The target, a PqqD family protein from Thermoprotei: MLGFEEIKSKKPLKQGIELGVEGENYIVSLDEERTYALSLSAYYVWQMCEGTKNVEELIHQISEELKASPEATLSEEELREPVTLILNQLAEVGLIKFVD

The starting binder, a 125-residue nanobody: QVQLQESGGGLVQPGGSLRLSCAASGFTFSDYTMSWVRQAPGEGREWVSYISSSGGRTYYADSVKGRFTIARDNVKNTLYLLMDSLKSDDTAVYYCARLEYGKEVINYTELRYVWGQGTQVTVSS

Computed backbone of the complex, before any changes:
Amino acid sequence: MLGFEEIKSKKPLKQGIELGVEGENYIVSLDEERTYALSLSAYYVWQMCEGTKNVEELIHQISEELKASPEATLSEEELREPVTLILNQLAEVGLIKFVD
Amino acid sequence: QVQLQESGGGLVQPGGSLRLSCAASGFTFSDYTMSWVRQAPGEGREWVSYISSSGGRTYYADSVKGRFTIARDNVKNTLYLLMDSLKSDDTAVYYCARLEYGKEVINYTELRYVWGQGTQVTVSS
Repeated sequence: MLGFEEIKSKKPLKQGIELGVEGENYIVSLDEERTYALSLSAYYVWQMCEGTKNVEELIHQISEELKASPEATLSEEELREPVTLILNQLAEVGLIKFVD
Repeated sequence: QVQLQESGGGLVQPGGSLRLSCAASGFTFSDYTMSWVRQAPGEGREWVSYISSSGGRTYYADSVKGRFTIARDNVKNTLYLLMDSLKSDDTAVYYCARLEYGKEVINYTELRYVWGQGTQVTVSS
């Protein structure tokens, strides 16, 4: 489990394909043995991992997109820990890799 | 004991149609998301379609969208794949697969596939 300061300059790149949606869960698959139901938050982050932005830039982008939403309650600073957790979990199961 | 038995495959000309069936037993069929997956000769398995446990949501790979229809009958415990406008590229063994929910953590849940035996579909002119 890496902290924000350890990954902030790394560029996550999503792996796998989308299979569909069940309830509020997003089904993503690497292969027949590695398939996952992602929460909305994890899926949102996963979708943004295009290998072109580092983690700090991604969190900034998330913060800006949330400002357009009346439900937003977290600042950019407050997003660091939950986004870092999501990225660590996605990396642990191979749904992202860091390309830098 | 979980059993998935596919049927309905065969030889068909391009542009033709087939209906695949998968008889499920040994589990509560209506509790599970089901999928069709295919494997062409010498290739890896390719996801084809997915249907939620209730049948209320369906999803398709781009390669089959508009041509294939997944359906389920939770009374008869049977999964279906209706294939129209078949092409030679659709030639494969088609597998019925059950998605099983496994370990859950805060941001994701692991899923597993339980596979059937497969049925051969051959599209040739």

The site combined a run of target strands, roughly Ile17 to Leu38, with a helical patch that included Ile86, Gln89 and Val93. The nanobody's CDR3 loop paired its backbone with target Thr35, Ala37 and Ser39 and laid side chains against that patch. CDR1 and CDR2 faced target Leu19 to Glu22, while framework residues leaned on target Leu19 and Glu32. Numbering here runs sequentially along each chain, without an antibody scheme. Nothing was measured: every structure and every effect is a computed prediction.

Each mutant was compared with its parent, the best design up to that point.

The first mutation was Thr33Ile in CDR1, where the threonine had hydrogen-bonded to target Glu22. The thing to know about Thr33Ile is that it strengthened the predicted interaction, so this mutant became the parent. The isoleucine rested against target Glu22 and Ile27, and binder Ser53 picked up hydrogen bonds to Glu22. The gain probably came from adding nonpolar contact while a neighbor kept the glutamate satisfied.

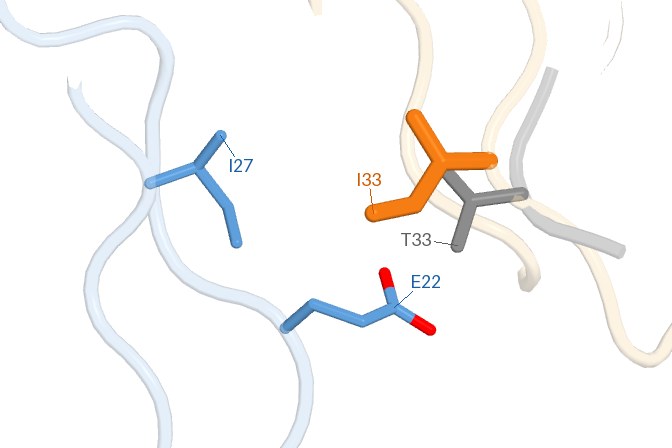
Thr33Ile beside target Glu22 and Ile27, with the old side chain in gray, the new one in orange and target residues in blue. Each close-up shows one of several predicted models, with close polar atoms joined by dashes; the discussion ignores those that don't recur across predictions.

Tyr59Asp replaced a CDR2 ring that had lain against target Leu19 and Gly20. For this variant, we'd expect binding to be much weaker than the parent's. No reliable bound arrangement emerged, so there were no new contacts to inspect. A short, charged aspartate was presumably a poor cover for a leucine, especially with target glutamates nearby.

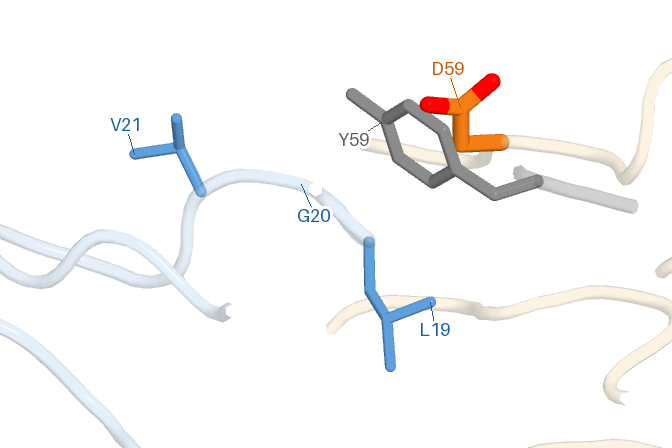
Tyr59Asp with target Leu19, Gly20 and Val21.

Tyr50Arg and Tyr113Ile came together. In the parent, Tyr50 of CDR2 touched target Leu19, and Tyr113 of CDR3 touched target Glu32. Here's the takeaway for the pair: predicted binding improved greatly, and both mutations were carried forward. The nanobody shifted, Arg50 formed a salt bridge with target Glu22, and Ile113 only grazed the target. Binder Trp47 gained contacts along target Leu19 to Val21, while binder Ile33 lost its packing. The charge pairing and the new seating may both have helped, but neither mutation was tested alone.

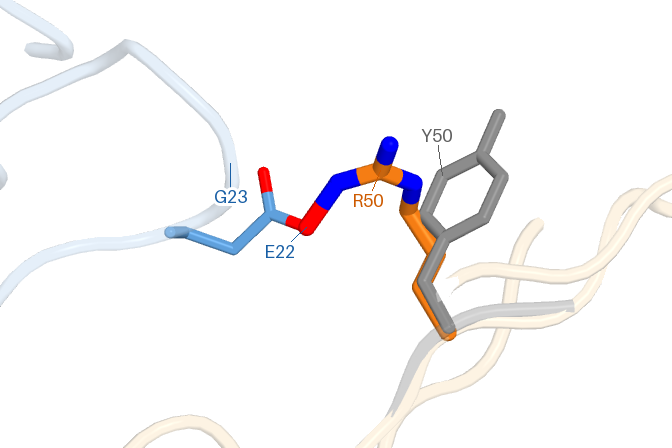
Tyr50Arg near target Glu22 and Gly23, with the old binder laid onto the new pose.

Val105Ile and Tyr108Phe were two conservative changes in CDR3. Val105 had only brushed target Gln89, whereas Tyr108 sat among target Tyr36, Leu38, Gln89 and Val93. The combination was likely a major setback. The model could not place the mutant with confidence. Losing the tyrosine hydroxyl may have mattered, though the extra bulk at position 105 could not be ruled out.

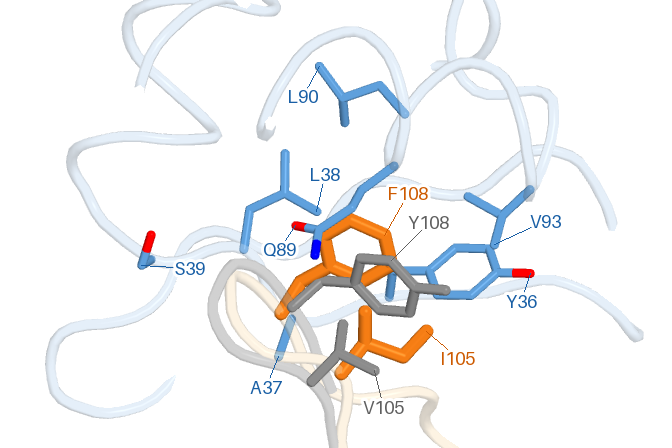
Tyr108Phe and Val105Ile with target residues including Tyr36, Leu38, Gln89 and Val93.

Ile106Tyr and Asn107Gln enlarged two CDR3 neighbors. Ile106 had leaned on target Leu85. Asn107 had paired its backbone with target Ser39, touched Ala42 and Ile86, and hydrogen-bonded to Gln89. This pair sharply weakened the modelled interaction. Tyr106 made only glancing contact, and Gln107 kept the backbone pairing but traded the bonds to target Gln89 for one to Ser39. Either the looser packing or that trade could have been responsible.

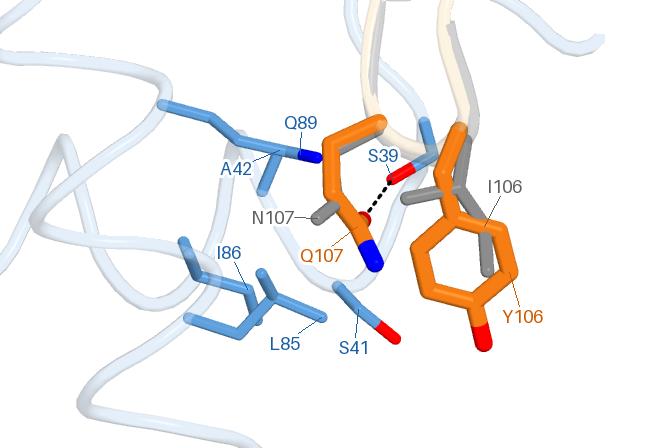
Asn107Gln and Ile106Tyr with target residues including Ser39, Leu85, Ile86 and Gln89.

Arg50Ala and Glu110Arg changed the binder residue that bridged to target Glu22 and a CDR3 residue that rested on target Tyr36. We'd expect this variant to bind far more weakly than the parent. It had no dependable pose. Alanine cannot form a salt bridge, and position 110 had its charge reversed, but the two effects could not be separated.

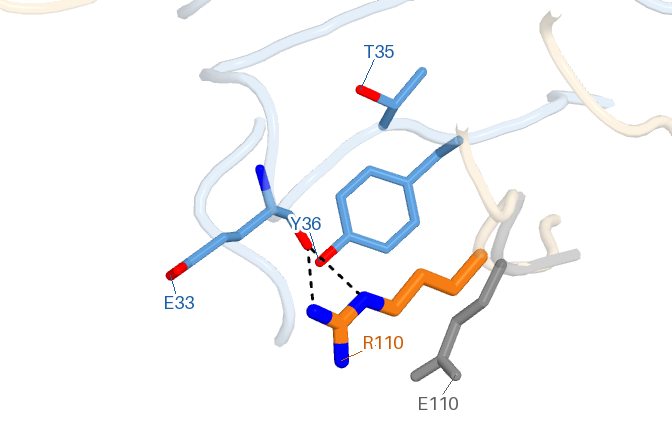
Glu110Arg with target Glu33, Thr35 and Tyr36.

Arg50Asn and Arg57Ser swapped two CDR2 arginines for small polar residues. Arg50 had held the salt bridge to target Glu22, while Arg57 had no consistent partner. The takeaway here: computed binding improved, and this mutant became the parent. The nanobody shifted again, with Asn50 hydrogen-bonding to the backbone of target Leu19 and Ser57 to that of target Val21. Binder Ile33 also regained its contacts with target Glu22 and Ile27. Together, the shorter side chains seemed to suit the strand's exposed backbone well enough to outweigh the lost salt bridge.

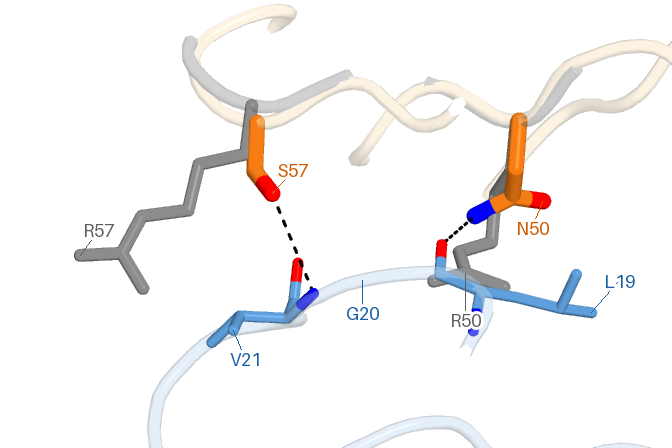
Arg50Asn and Arg57Ser along target Leu19, Gly20 and Val21, with the old binder laid onto the new pose.

Tyr59Ser shrank a side chain that now covered target Glu18 and Leu19. It was likely a large step backward. The serine found a hydrogen bond to the backbone of target Leu19, but the ring's packing was gone. One polar contact apparently could not replace a broad aromatic surface.

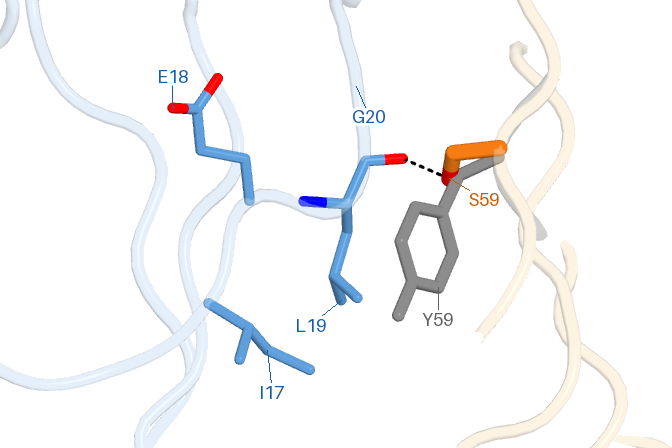
Tyr59Ser with target Ile17, Glu18, Leu19 and Gly20.

Asn107His altered the CDR3 residue that hydrogen-bonded to target Ser39 and Gln89 and touched Ile86. The thing to know about Asn107His is that it weakened the predicted interaction. Histidine kept the backbone pairing and also reached target Ala42 and Leu85, but binder Tyr108 lost contact with target Leu38. The larger ring may have gained its contacts at its neighbor's expense.

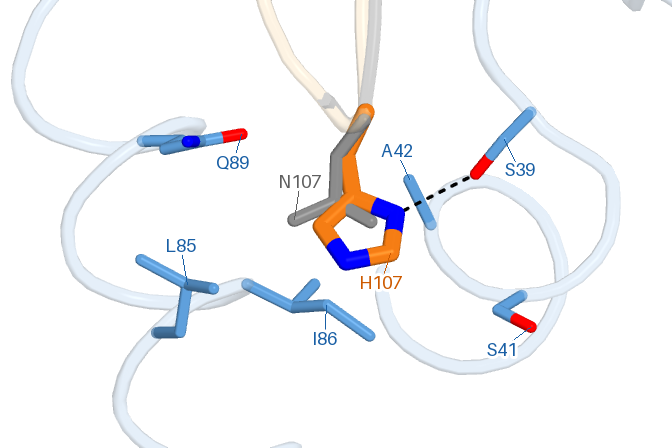
Asn107His with target residues including Ser39, Ala42, Leu85 and Gln89.

Tyr59Asp and Tyr108Arg put charges in place of two binder rings, the first lying on target Glu18 and Leu19, the second among target Tyr36, Leu38, Gln89 and Val93. For this variant, we'd expect much weaker binding than the parent's. No trustworthy complex was found. Tyr59Asp had already fared badly alone in an earlier parent, and removing aromatic packing from both sides of the interface probably left too little to hold it.

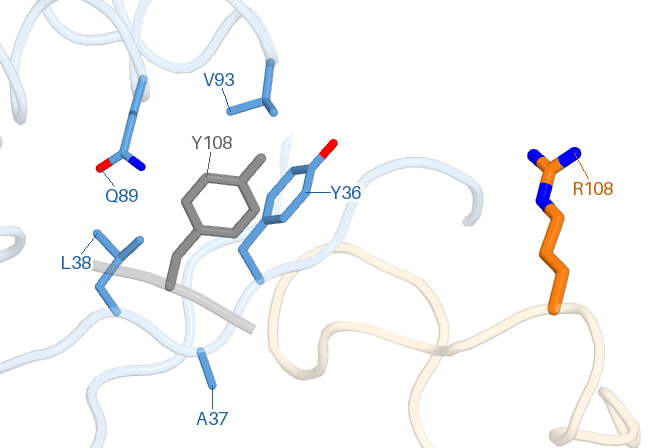
Tyr108Arg with target residues including Tyr36, Leu38 and Val93, with the variant laid onto the earlier design's pose.

Ser57Arg and Asn107Ser changed one binder residue bonded to the backbone of target Val21 and another bonded to target Ser39 and Gln89. Here's the takeaway: predicted binding deteriorated badly. Arg57 lost the backbone bond and barely reached Val21. Ser107 still bonded to target Ser39 and Gln89, but gave up one bond to Ser39 and the contact with Ile86. Both losses plausibly contributed.

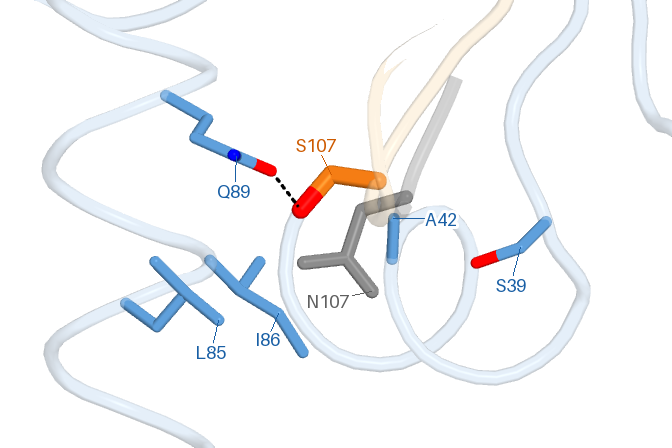
Asn107Ser with target residues including Ser39, Ile86 and Gln89.

Ser57Thr and Asn107Met revisited the same two positions, facing target Val21 and the Ser39 and Gln89 pair respectively. This combination was likely a severe setback. The mutant's placement was too uncertain for contacts to explain it. Threonine's extra methyl might have crowded the strand, and methionine lacks the hydrogen-bonding amide of asparagine.

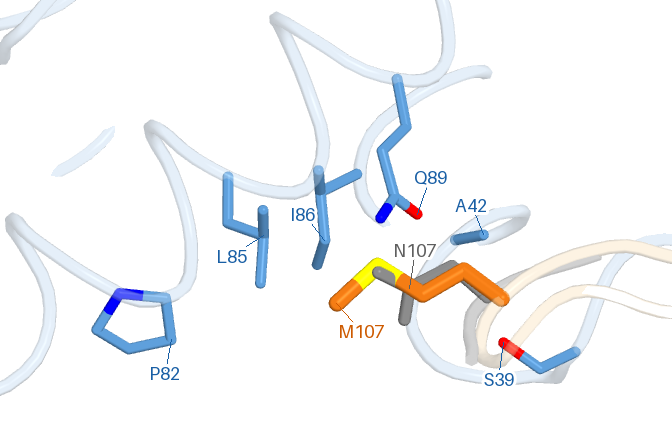
Asn107Met with target residues including Ser39, Ala42, Ile86 and Gln89.

Tyr108Arg was also tried alone, replacing the ring nestled among target Tyr36, Leu38, Gln89 and Val93. It greatly weakened the modelled interaction. Arginine made a salt bridge with target Glu92 and a hydrogen bond to the backbone of Gln89, yet no longer touched Leu38. Next door, binder Asn107 lost a bond to target Ser39 and its contact with Ile86. This largely nonpolar patch seemed to value a fitted ring above a new charge pair.

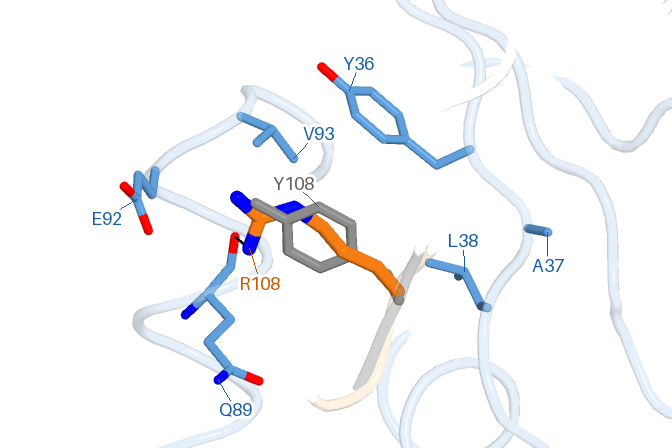
Tyr108Arg with target residues including Tyr36, Leu38, Gln89 and Glu92.

Ser52His enlarged a CDR2 residue that had only skimmed target Val21 and Glu22. For the Ser52His variant, we'd expect binding to be far weaker than the parent's. Histidine found no lasting partner, and binder Ile33 came away from target Glu22 and Ile27, although binder Trp47 and Asn50 gained contacts. Serine's value may have been its small size, which let its neighbors sit well.

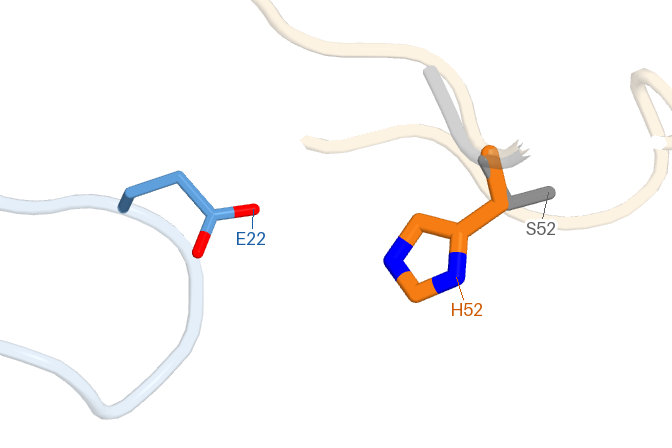
Ser52His near target Glu22, with the old binder laid onto the new pose.

Tyr59Trp and Glu110Asp kept the chemistry but changed the size of two binder residues, one on target Glu18 and Leu19, the other on target Tyr36. The takeaway for this pair: computed binding deteriorated. Trp59 added contact with target Ile17 and a hydrogen bond to the backbone of Glu18, and Asp110 still touched Tyr36. However, binder Ser57 lost its bond to target Val21, and binder Trp47 and Asn107 lost some packing. The bigger ring may have displaced its neighbors, though the shorter acid could have shared the blame.

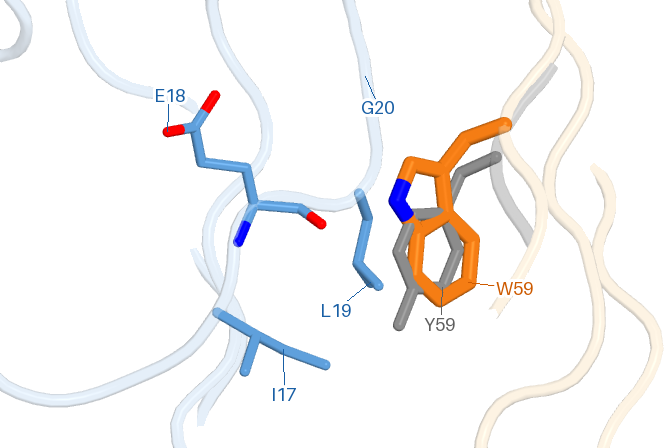
Tyr59Trp with target Ile17, Glu18, Leu19 and Gly20.

Ser52His and Asn107Phe put rings in place of the serine near target Val21 and Glu22 and the asparagine bonded to target Ser39 and Gln89. The pair was likely a big setback. His52 hardly met the target, while Phe107 spread over target Ala42, Leu85, Ile86 and Gln89 but could hydrogen-bond only through its backbone. Since Ser52His alone had been so costly in the predictions, the phenylalanine's share was unclear.

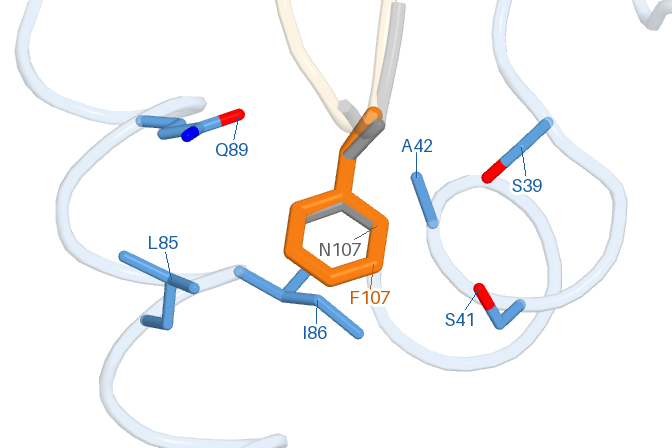
Asn107Phe with target residues including Ala42, Leu85, Ile86 and Gln89.

Thr109Asp and Leu111Lys brought charges into the CDR3 stretch whose backbone paired with target Ala37 and Thr35. Leu111 had also tucked against target Ile27 and Thr35 to Ala37. The thing to know about this pair is that it drastically weakened the predicted interaction. The model settled on no convincing complex. Burying a lysine where leucine had fitted would probably be costly, and the aspartate may have disturbed the strand pairing too.

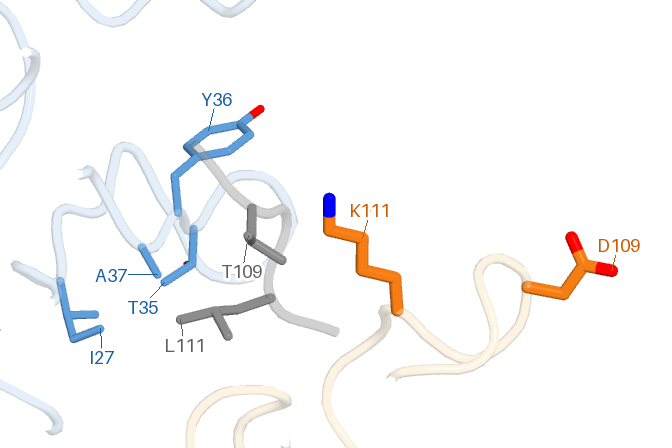
Leu111Lys and Thr109Asp with target Ile27, Thr35, Tyr36 and Ala37, with the variant laid onto the earlier design's pose.

The best design of the series was the mutant that introduced Arg50Asn and Arg57Ser. Relative to the start it carried Thr33Ile, Tyr50Asn, Arg57Ser and Tyr113Ile, and its predicted binding was far better.

Its sequence: QVQLQESGGGLVQPGGSLRLSCAASGFTFSDYIMSWVRQAPGEGREWVSNISSSGGSTYYADSVKGRFTIARDNVKNTLYLLMDSLKSDDTAVYYCARLEYGKEVINYTELRIVWGQGTQVTVSS

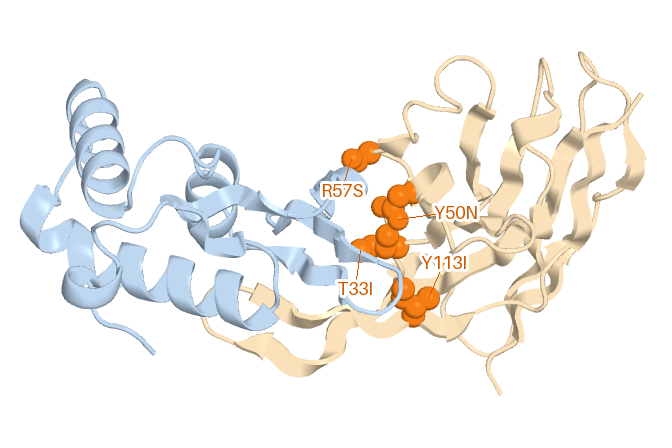
The whole final complex, with the target in pale blue, the binder in pale orange and the side chains that differ from the start as orange spheres.

Against this target, the predictions favored a CDR3 whose backbone at positions 107, 109 and 111 paired with target Ser39, Ala37 and Thr35. Along that stretch, they preferred a compact amide, Asn107, between target Ser39 and Gln89, and an aromatic Tyr108 against target Tyr36, Leu38 and Val93. Nonpolar Leu111 covered target Ile27, although it, like binder Thr109 and Glu110, was only ever changed in a double mutant.

On the other side of the site, they favored a hydrophobic Ile33 against target Glu22 and Ile27, and the ring of Tyr59 over target Glu18 and Leu19. Elsewhere in CDR2, small polar residues did best, with Asn50 and Ser57 bonding to the target's backbone, Ser53 serving target Glu22, and Ser52 apparently leaving room.

The changes to avoid, by the same predictions, were extra bulk at binder positions 52 and 107, loss of the ring at 59 or 108, and probably charges on the nonpolar patches. A new hydrogen bond or salt bridge was usually a poor trade when it cost the packing around it.